Design review of a 64-residue minibinder against 7,8-dihydroneopterin aldolase

The target was 7,8-dihydroneopterin aldolase from Porphyromonas, possibly one domain of it, with this sequence: MQIHPEQTISLTDLEFYSFHGVLEQERVVGAHYLVSLSVSGSFEDAMRNDSIEDTVNYAELHRIAQEEMASPSDLLEHVVYRILARIGDMDSRKQIKEATVSITKKAPPIASFQGSGASFTATAVF
The starting minibinder, which served as the first reference, had this sequence: SSEVYKKFLKAANKLVAEKGGKILTEEEEEALLEKYAGDDEELRKEFEEIFELLREHLEAWEAQ

A model of the two together, with the target as the first chain:
């Protein structure tokens, strides 16, 4: 059996209530957010050995998202940047080749808005 | 002052975020009022208006 050289760990639609935005009302009342993230890299040793030290701990990925979403920012772009930077910093074994973070603000304060939210997504290569 | 308002708002927002957007309890609101307004009745009234705005917004969201 030959395993492809790249695998992916994902956290999908993490829910947060946060106070990001440029408008004072956004900072006072907040909004519901969804955060999705994935990290791609080499996790074959974890697959073979059933060893937590050989993988990237998704509980740590969740903690990073939680902490950065709890720190208000004017731009979602900046929050995505902060999350991507910390994902790179946590990867002491250099297992992660690429990470993608997507943040969606549900019901953004846009006149006549009739969608499920406004999103920003970025991918970092390490 | 403006600085006290900003500190109050930051503390209130942090607590709402930690609760996942749930409405603050009367006990939680009183703790914030005591810490940031103390016995200043004008500040208490002002901060209570913020709690009313926040509660109304969060209730409207839950009704969806």
């Amino acid at each position: 059996m030959q395993i492809h050289p790249e695998q992916t760990i994902s956290l999908t639609d993490l829910e947060f209530y946060s106070f990001h935005g440029v408008l004072e009302q956004e900072r006072v009342v907040g909004a519901h957010y969804l955060v999705s993230l994935s990290v791609s890299g080499s996790f074959e040793d974890a697959m073979r050995n059933d060893s937590i030290e050989d993988t990237v701990n998704y509980a740590e990925l969740h903690r990073i998202a939680q902490e950065e979403m709890a720190s208000p920012s004017d731009l979602l772009e900046h929050v995505v940047y902060r999350i991507l930077a910390r994902i790179g910093d946590m990867d002491s074994r250099k297992q992660i080749k690429e990470a993608t973070v997507s943040i969606t603000k549900k019901a953004p304060p846009i006149a006549s808005f009739q969608g499920s939210g406004a999103s920003f997504t970025a991918t970092a290569v390490f | 002052s403006s600085e006290v308002y900003k500190k109050f708002l930051k503390a209130a927002n942090k607590l709402v975020a930690e609760k996942g957007g749930k409405i603050l309890t009367e006990e939680e609101e009183e703790a914030l009022l005591e810490k940031y307004a103390g016995d200043d009745e004008e500040l208490r009234k002002e901060f209570e208006e913020i709690f009313e705005l926040l509660r109304e917004h969060l209730e409207a969201w839950e009704a969806q």
The structures and the changes in binding described here were all computed with a prediction model; none was measured in the lab.

The first design carried Gly21→Ala/His57→Asn/Leu58→Arg. Introducing these replacements was predicted to lower binding to the target by a wide margin, so the starting design remained the reference. In it, Gly21, in the loop after helix 1, only grazed target Tyr17, while on helix 3 His57 packed against target Val29 and Leu58 against target Tyr17. The model found no dependable bound arrangement for the variant, so there were no new contacts to compare. Putting a charged arginine where a greasy leucine had met an aromatic ring may have contributed, but the three changes were not separated.

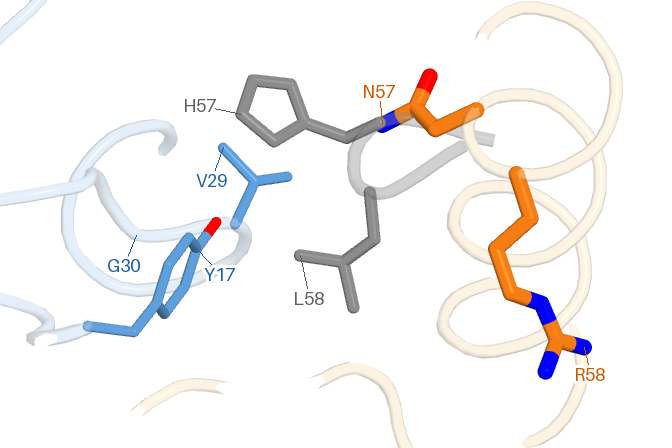
His57→Asn and Leu58→Arg on the binder, new side chains orange and old ones gray, laid onto the earlier design's pose beside target Tyr17, Val29 and Gly30 in blue. Each close-up shows one of several predicted models, with close polar atoms joined by dashes; the text goes by what most predictions agree on, which may be fewer bonds.

The next design made one replacement, Gly21→Arg. With it in place, the target was predicted to be engaged far worse than by the reference, which stayed as it was. The glycine had made only a light contact with target Tyr17, and the arginine variant gave no trustworthy pose. Little contact was at stake, so the likelier cost was the loss of glycine's flexibility in this loop.

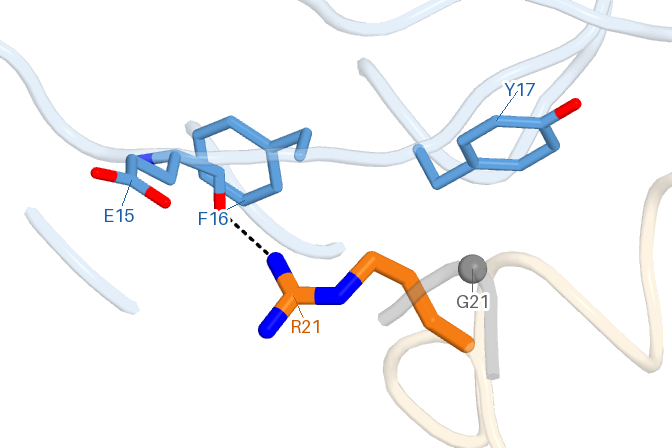
Gly21→Arg in the binder's loop, with target Glu15, Phe16 and Tyr17.

Ile50→Thr came next, on helix 3. When it was applied, contact with the target was predicted to strengthen, and this design became the reference. Ile50 had packed against target Val28; Thr50 only brushed it. Elsewhere, binder Trp61 gained packing on target Pro108 and Pro109 but gave up its hydrogen bond to target His32. The gain probably came from the tryptophan's broader nonpolar contact, since the threonine itself touched less than the isoleucine had.

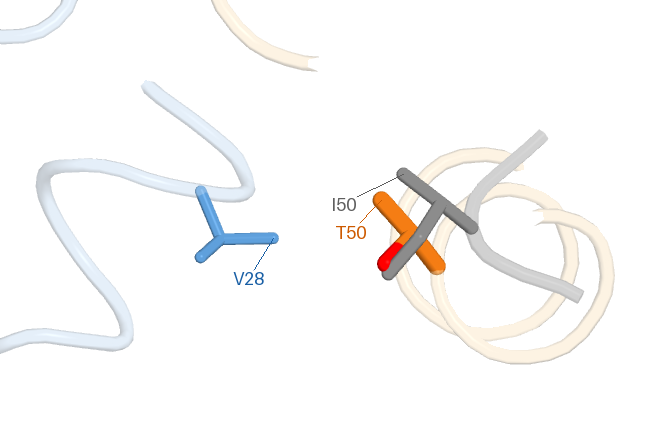
Ile50→Thr on binder helix 3, with target Val28.

Gly20→Pro/Leu58→Phe was then built on that reference. Basically, the pair pushed predicted binding sharply downward, and the reference was kept. Gly20 had lightly touched target Tyr17 and His32, and Leu58 had packed on target Tyr17. No reliable interface was modelled for the variant. Proline is far more rigid than glycine, which may have upset the loop, though the phenylalanine could equally have been at fault.

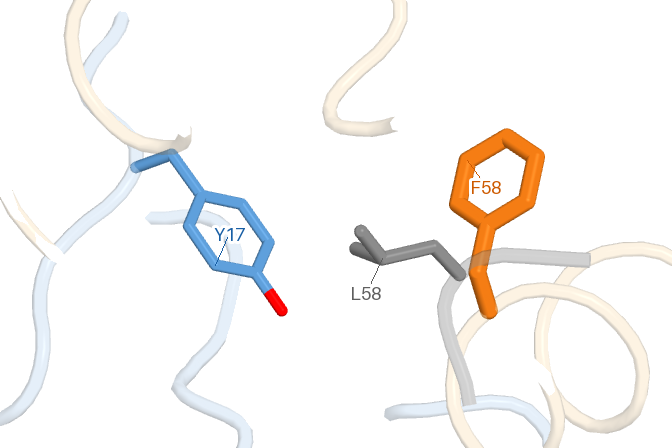
Leu58→Phe on binder helix 3, laid onto the earlier design's pose beside target Tyr17.

Ala17→Pro was a lone replacement on helix 1. Introducing it was predicted to lower binding to the target greatly, and the reference did not change. Ala17 had made slight contacts with target Tyr17 and Phe19; with proline, the model could not place the binder with any confidence. Proline disfavors the interior of a helix, so damage to helix 1 was the likely cause.

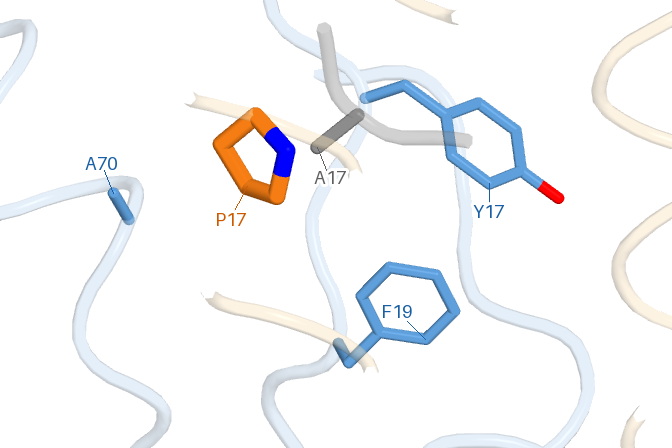
Ala17→Pro on binder helix 1, with target Tyr17, Phe19 and Ala70.

Asn13→Ile/Gly21→Leu/Ala60→Trp followed. With these in place, the target was predicted to be engaged far worse than by the reference, so none was carried forward. Asn13 had packed on target Phe19 and hydrogen-bonded to the backbone of target Arg27, Gly21 had grazed target Tyr17 and His32, and Ala60 had packed on target Pro109. The variant's pose was too uncertain to show what replaced those contacts. Isoleucine's side chain cannot form a hydrogen bond, which may be part of the explanation, but the edits were not tested apart.

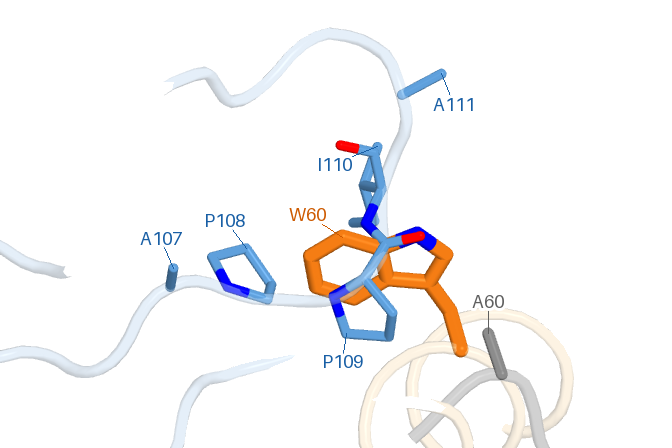
Ala60→Trp on binder helix 3, laid onto the earlier design's pose near target Ala107, Pro108, Pro109, Ile110 and Ala111.

The next design changed the same helix 1 position alone, Asn13→Gln. When this was applied, contact with the target was predicted to strengthen, and Gln13 entered the reference. It kept the packing on target Phe19 and the hydrogen bond to the backbone of target Arg27, and added one to the backbone of target Val28. Glutamine carries the same amide group on a longer side chain, which plausibly explains the extra reach.

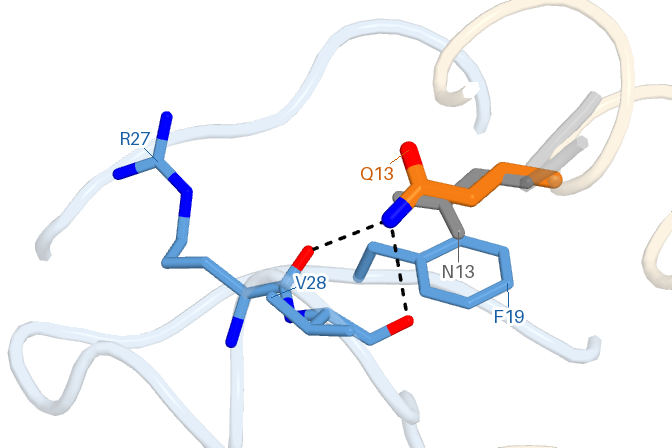
Asn13→Gln on binder helix 1, with target Phe19, Arg27 and Val28.

Gly21→Asn returned to the loop as a single replacement. Basically, it pushed predicted binding steeply downward, and Gly21 was retained. The glycine's contacts with target Tyr17 and His32 were slight, and the asparagine design had no settled pose. As with arginine here, the loss of glycine's flexibility is a reasonable inference.

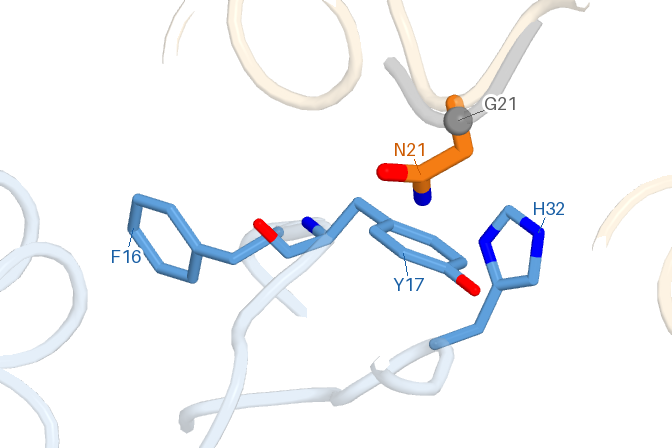
Gly21→Asn in the binder's loop, laid onto the earlier design's pose with target Phe16, Tyr17 and His32.

Gln13→Thr/Ala17→Pro/Leu53→Gln was the next combination. Introducing it was predicted to lower binding to the target by a large amount, leaving the reference in place. Gln13 had supplied packing on target Phe19 and hydrogen bonds to the backbone of target Arg27 and Val28, Ala17 had touched target Tyr17 and Phe19 lightly, and Leu53 had packed on target Val29. The variant yielded no interface worth reading. Ala17→Pro had already been damaging by itself, so the other two changes could not be judged.

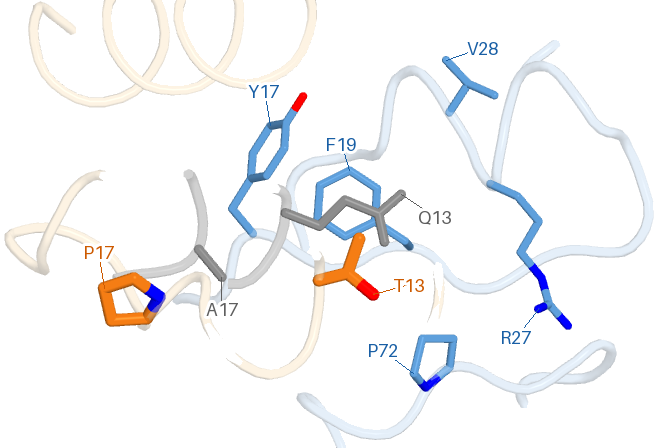
Gln13→Thr and Ala17→Pro on binder helix 1, with target Tyr17, Phe19, Arg27, Val28 and Pro72.

Ala17→Leu/Ala60→Arg was tried next. With both in place, the target was predicted to be engaged far worse than by the reference, which stood. Ala17 had lightly met target Tyr17 and Phe19, and Ala60 had brushed target Pro109. Confidence in the pose was lost, and the contacts did not show which replacement was responsible.

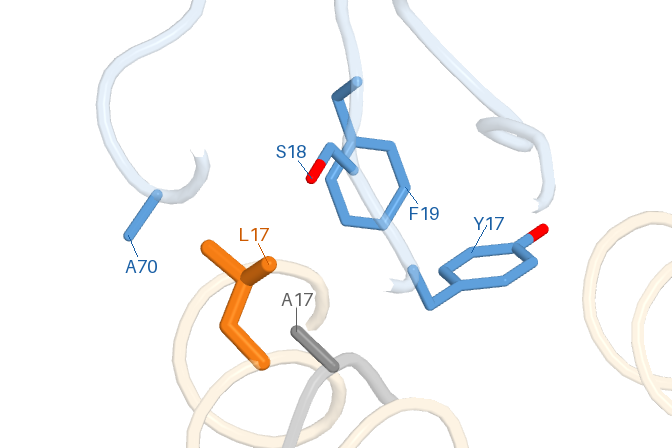
Ala17→Leu on binder helix 1, with target Tyr17, Ser18, Phe19 and Ala70.

Leu54→Ile was a single, conservative replacement on helix 3. When it was applied, contact with the target was predicted to persist essentially unchanged, and the reference kept its leucine. Leu54 had packed on target Val29; Ile54 touched both Val28 and Val29, but only lightly. The two side chains are nearly equal in size and greasiness, which fits the flat result.

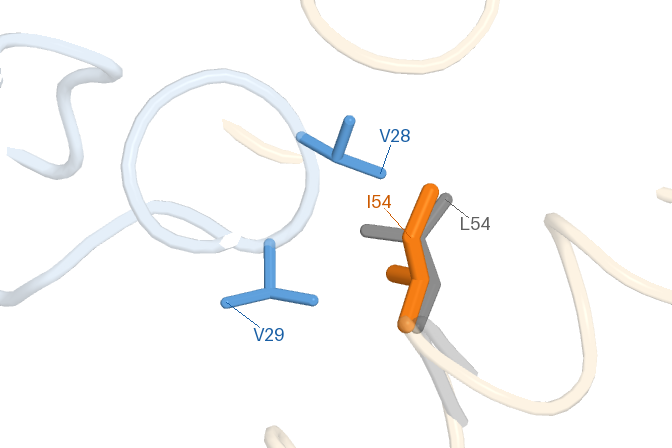
Leu54→Ile on binder helix 3, with target Val28 and Val29.

Gln13→Phe/Gly20→Asn/Trp61→Ala came next. Basically, the set pushed predicted binding far downward, and nothing was adopted. Trp61 had packed across target Ala31, His32, Lys106, Ala107, Pro108 and Pro109. Gln13 had packed on target Phe19 and hydrogen-bonded to the backbone of Arg27 and Val28, and Gly20 had grazed Tyr17 and His32. The model offered no firm pose for the variant. Cutting the large tryptophan down to alanine probably hurt, although its share could not be isolated.

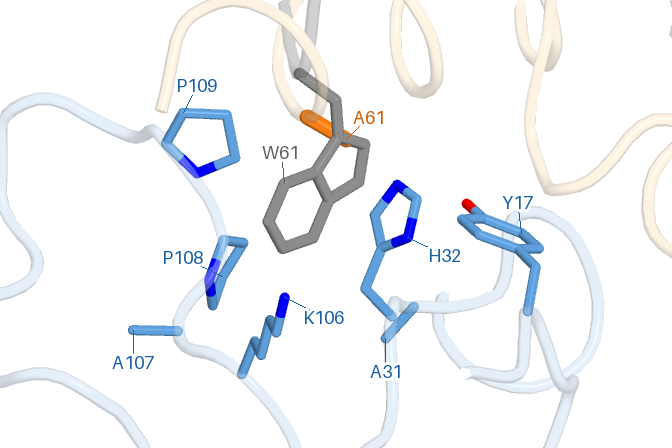
Trp61→Ala on binder helix 3, laid onto the earlier design's pose beside target Tyr17, Ala31, His32, Lys106, Ala107, Pro108 and Pro109.

Gln13→Glu/Leu54→Trp/Ala60→Asp was then assembled. Introducing it was predicted to lower binding to the target severely, so the reference was unchanged. The positions had offered Gln13's packing and backbone hydrogen bonds, Leu54's packing on target Val29 and Ala60's slight touch on target Pro109. No convincing arrangement emerged. Two new negative charges and a much bulkier side chain arrived together, and any of them might have been to blame.

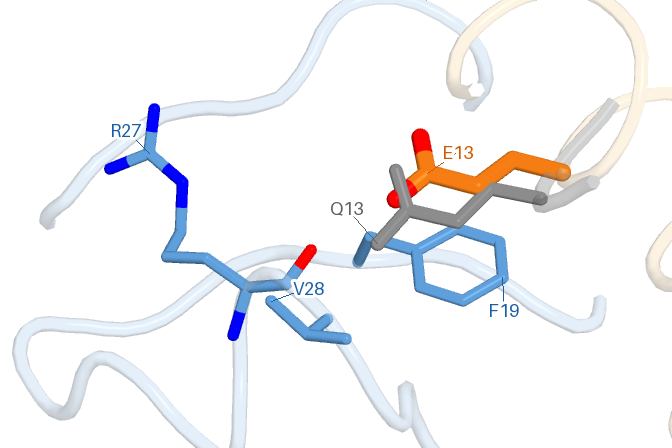
Gln13→Glu on binder helix 1, with target Phe19, Arg27 and Val28.

Ser1→Arg/Ala12→Val/Phe51→Leu was the following design. With these in place, the target was predicted to be engaged better than by the reference, and all three were carried forward. Ser1 had made no steady contact with the target, whereas Arg1 formed a salt bridge with target Glu24. Neither position 12 nor position 51 touched the target steadily before or after. Gln13 lost its hydrogen bond to the backbone of target Val28, and His57 lost one to the backbone of Gly30. The pairing of opposite charges at Arg1 is the clearest candidate for the gain, but the other two changes could have helped indirectly.

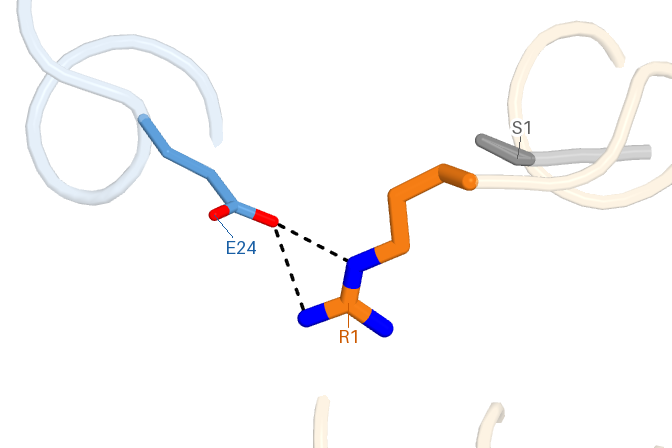
Ser1→Arg near the start of the binder, with target Glu24.

Gly21→Tyr/Gln64→Gly was applied to this new reference. When it was, contact with the target was predicted to weaken greatly, and the reference held. Gly21 had barely met target Tyr17, while Gln64, in the tail, had packed on target Pro109. The variant had no dependable pose. Losing glycine at position 21 again looked costly, but the loss of Gln64's side chain was not tested separately.

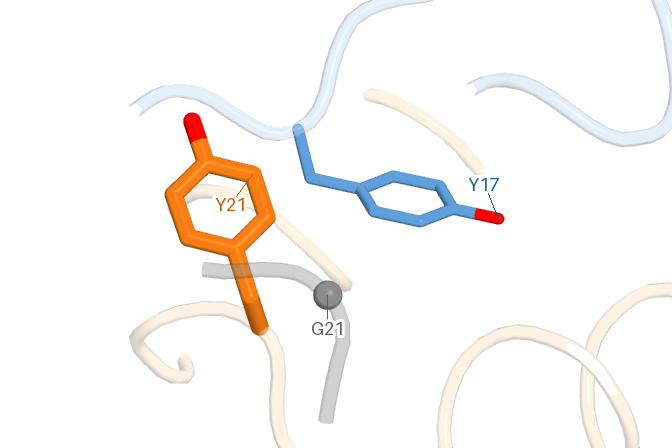
Gly21→Tyr in the binder's loop, with target Tyr17.

Val16→Glu/Leu53→Val/Leu54→Val came next. Basically, it pushed predicted binding strongly downward, and the reference survived. Here the new contacts could be read. Glu16 still packed on target Tyr17 and Phe19, as Val16 had, but Val53 only skimmed target Val29 and Val54 lost the steady contact Leu54 had made there. Arg1's salt bridge with Glu24 disappeared, while Gln13 and His57 regained hydrogen bonds to the backbone of target Val28 and Gly30. A charge set against two aromatic residues may have outweighed those gains, though the thinner packing could also account for the drop.

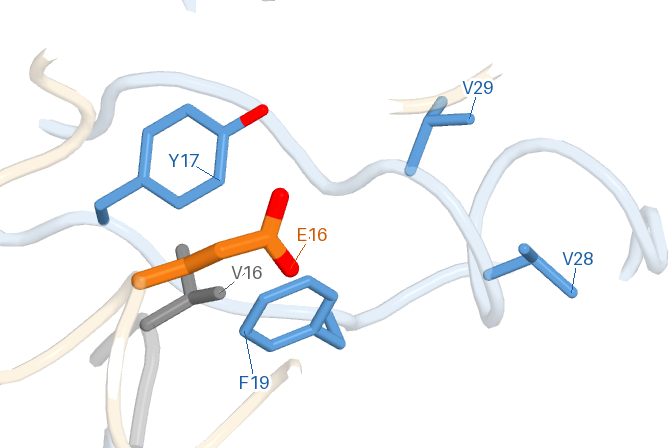
Val16→Glu on binder helix 1, with target Tyr17, Phe19, Val28 and Val29.

Gln13→Met/Val16→Pro returned to helix 1. Introducing the pair was predicted to lower binding to the target heavily, and neither was kept. Gln13 had packed on target Phe19 and hydrogen-bonded to the backbone of Arg27; Val16 had packed on Tyr17 and Phe19. No confident interface remained to examine. Proline within the helix was a probable cause, with the methionine's effect left unknown.

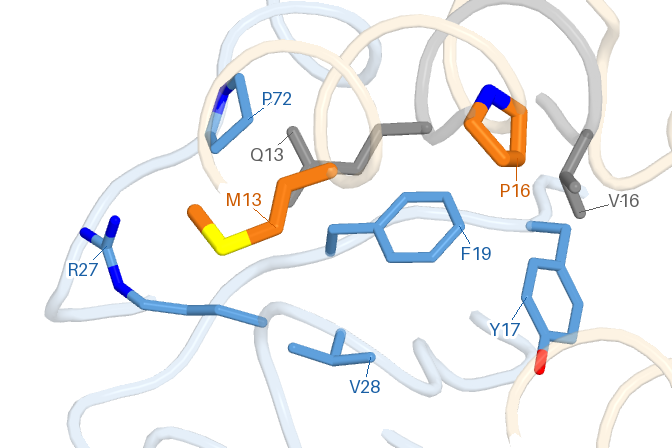
Gln13→Met and Val16→Pro on binder helix 1, with target Tyr17, Phe19, Arg27, Val28 and Pro72.

Leu9→Glu/Gly20→Tyr/Leu54→Val was the next set. With it in place, the target was predicted to be engaged far worse than by the reference, which was kept. Leu9 had packed on target Val28, but Glu9 merely brushed it. Tyr20 made only faint contacts with target Glu15, Tyr17 and His32, and Val54 packed on Val28 where Leu54 had packed on Val29. A charged side chain suits a greasy valine poorly, so Leu9→Glu may have mattered, but the combination does not prove it.

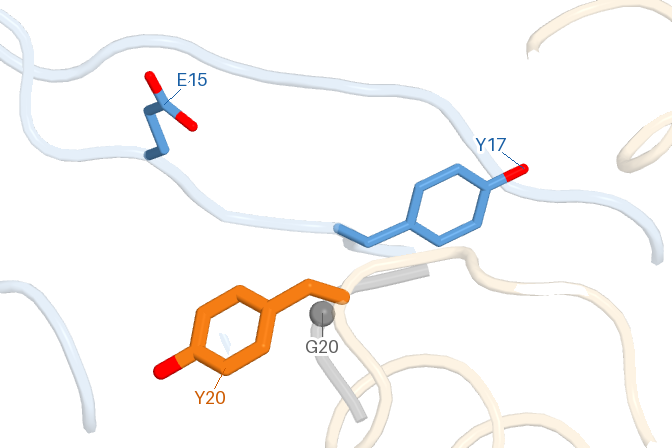
Gly20→Tyr in the binder's loop, with target Glu15 and Tyr17.

Ala17→Tyr/Leu53→Glu was built on the same reference. When the two were applied, contact with the target was predicted to strengthen, and the design became the new reference. Ala17 had only grazed target Tyr17 and Phe19. The binder's new Tyr17 packed on target Phe16, Met69 and Ala70 and hydrogen-bonded to the backbone of target Gln66. Glu53 packed on target Val28 and Val29, where Leu53 had packed on Val29 alone. Tyrosine's large, partly polar ring probably accounted for much of the new contact, but the two replacements were never scored apart.

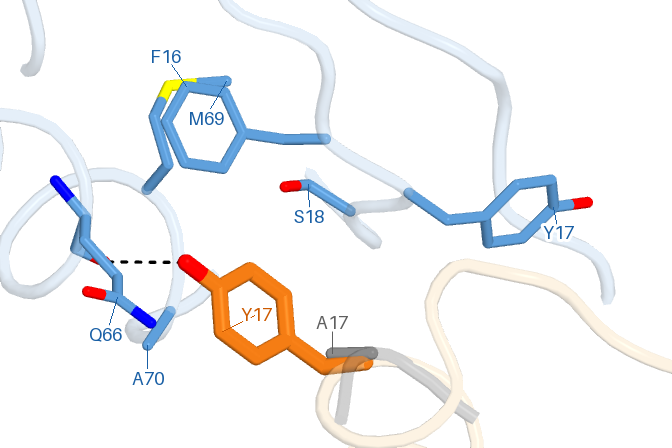
Ala17→Tyr on binder helix 1, with target Phe16, Tyr17, Ser18, Gln66, Met69 and Ala70.

That last design was the best overall, and was predicted to bind far better than the starting one. It carried Ser1→Arg, Ala12→Val, Asn13→Gln, Ala17→Tyr, Ile50→Thr, Phe51→Leu and Leu53→Glu: RSEVYKKFLKAVQKLVYEKGGKILTEEEEEALLEKYAGDDEELRKEFEETLEELREHLEAWEAQ

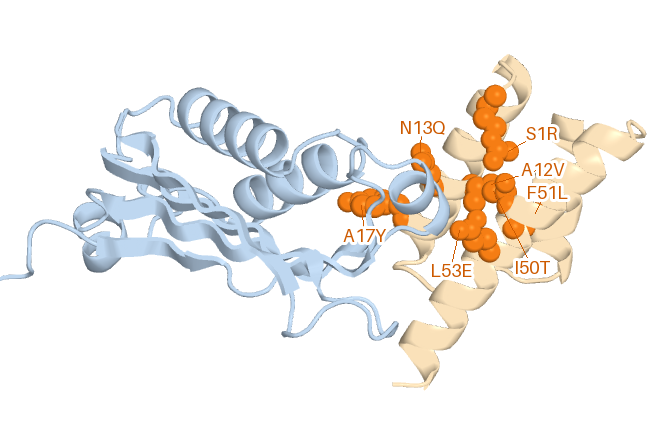
The whole final complex, with the target pale blue, the binder pale orange and the side chains that differ from the start shown as orange spheres.

Taken together, the predictions favor a binder that meets this target with two helices and leaves the loop after helix 1 flexible. On helix 1, position 13 favors glutamine, long enough to pack on target Phe19 while hydrogen-bonding to the backbone of Arg27. The isoleucine, threonine, phenylalanine, glutamate and methionine versions all fared far worse, but always alongside other changes. Position 17 favors tyrosine, which reaches Phe16, Gln66, Met69 and Ala70, though its gain was shared with Leu53→Glu. Positions 9 and 16 are best left as leucine and valine, facing Val28 and the Tyr17/Phe19 pair, and proline should be kept out of this helix.

On helix 3, the predictions favor a broad aromatic at position 61, where tryptophan covers Ala31, His32 and the stretch from Lys106 to Pro109. They also favor a greasy side chain at position 54, where leucine and isoleucine were nearly interchangeable, and leucine at 58 against target Tyr17. Threonine is favored at 50, and the small alanine at 60 is the safer choice, since every larger side chain tried there came in a failing combination. Glutamate at 53 was tolerated beside Val28 and Val29, so a charge near those valines is not always harmful. At the front of the binder, a positive charge at position 1 can pair with target Glu24, with its exact value still unproven.

The firmest warning concerns Gly21: arginine and asparagine each cost a great deal alone, and alanine, leucine and tyrosine failed in company. Gly20 deserves similar caution, although it was never changed by itself.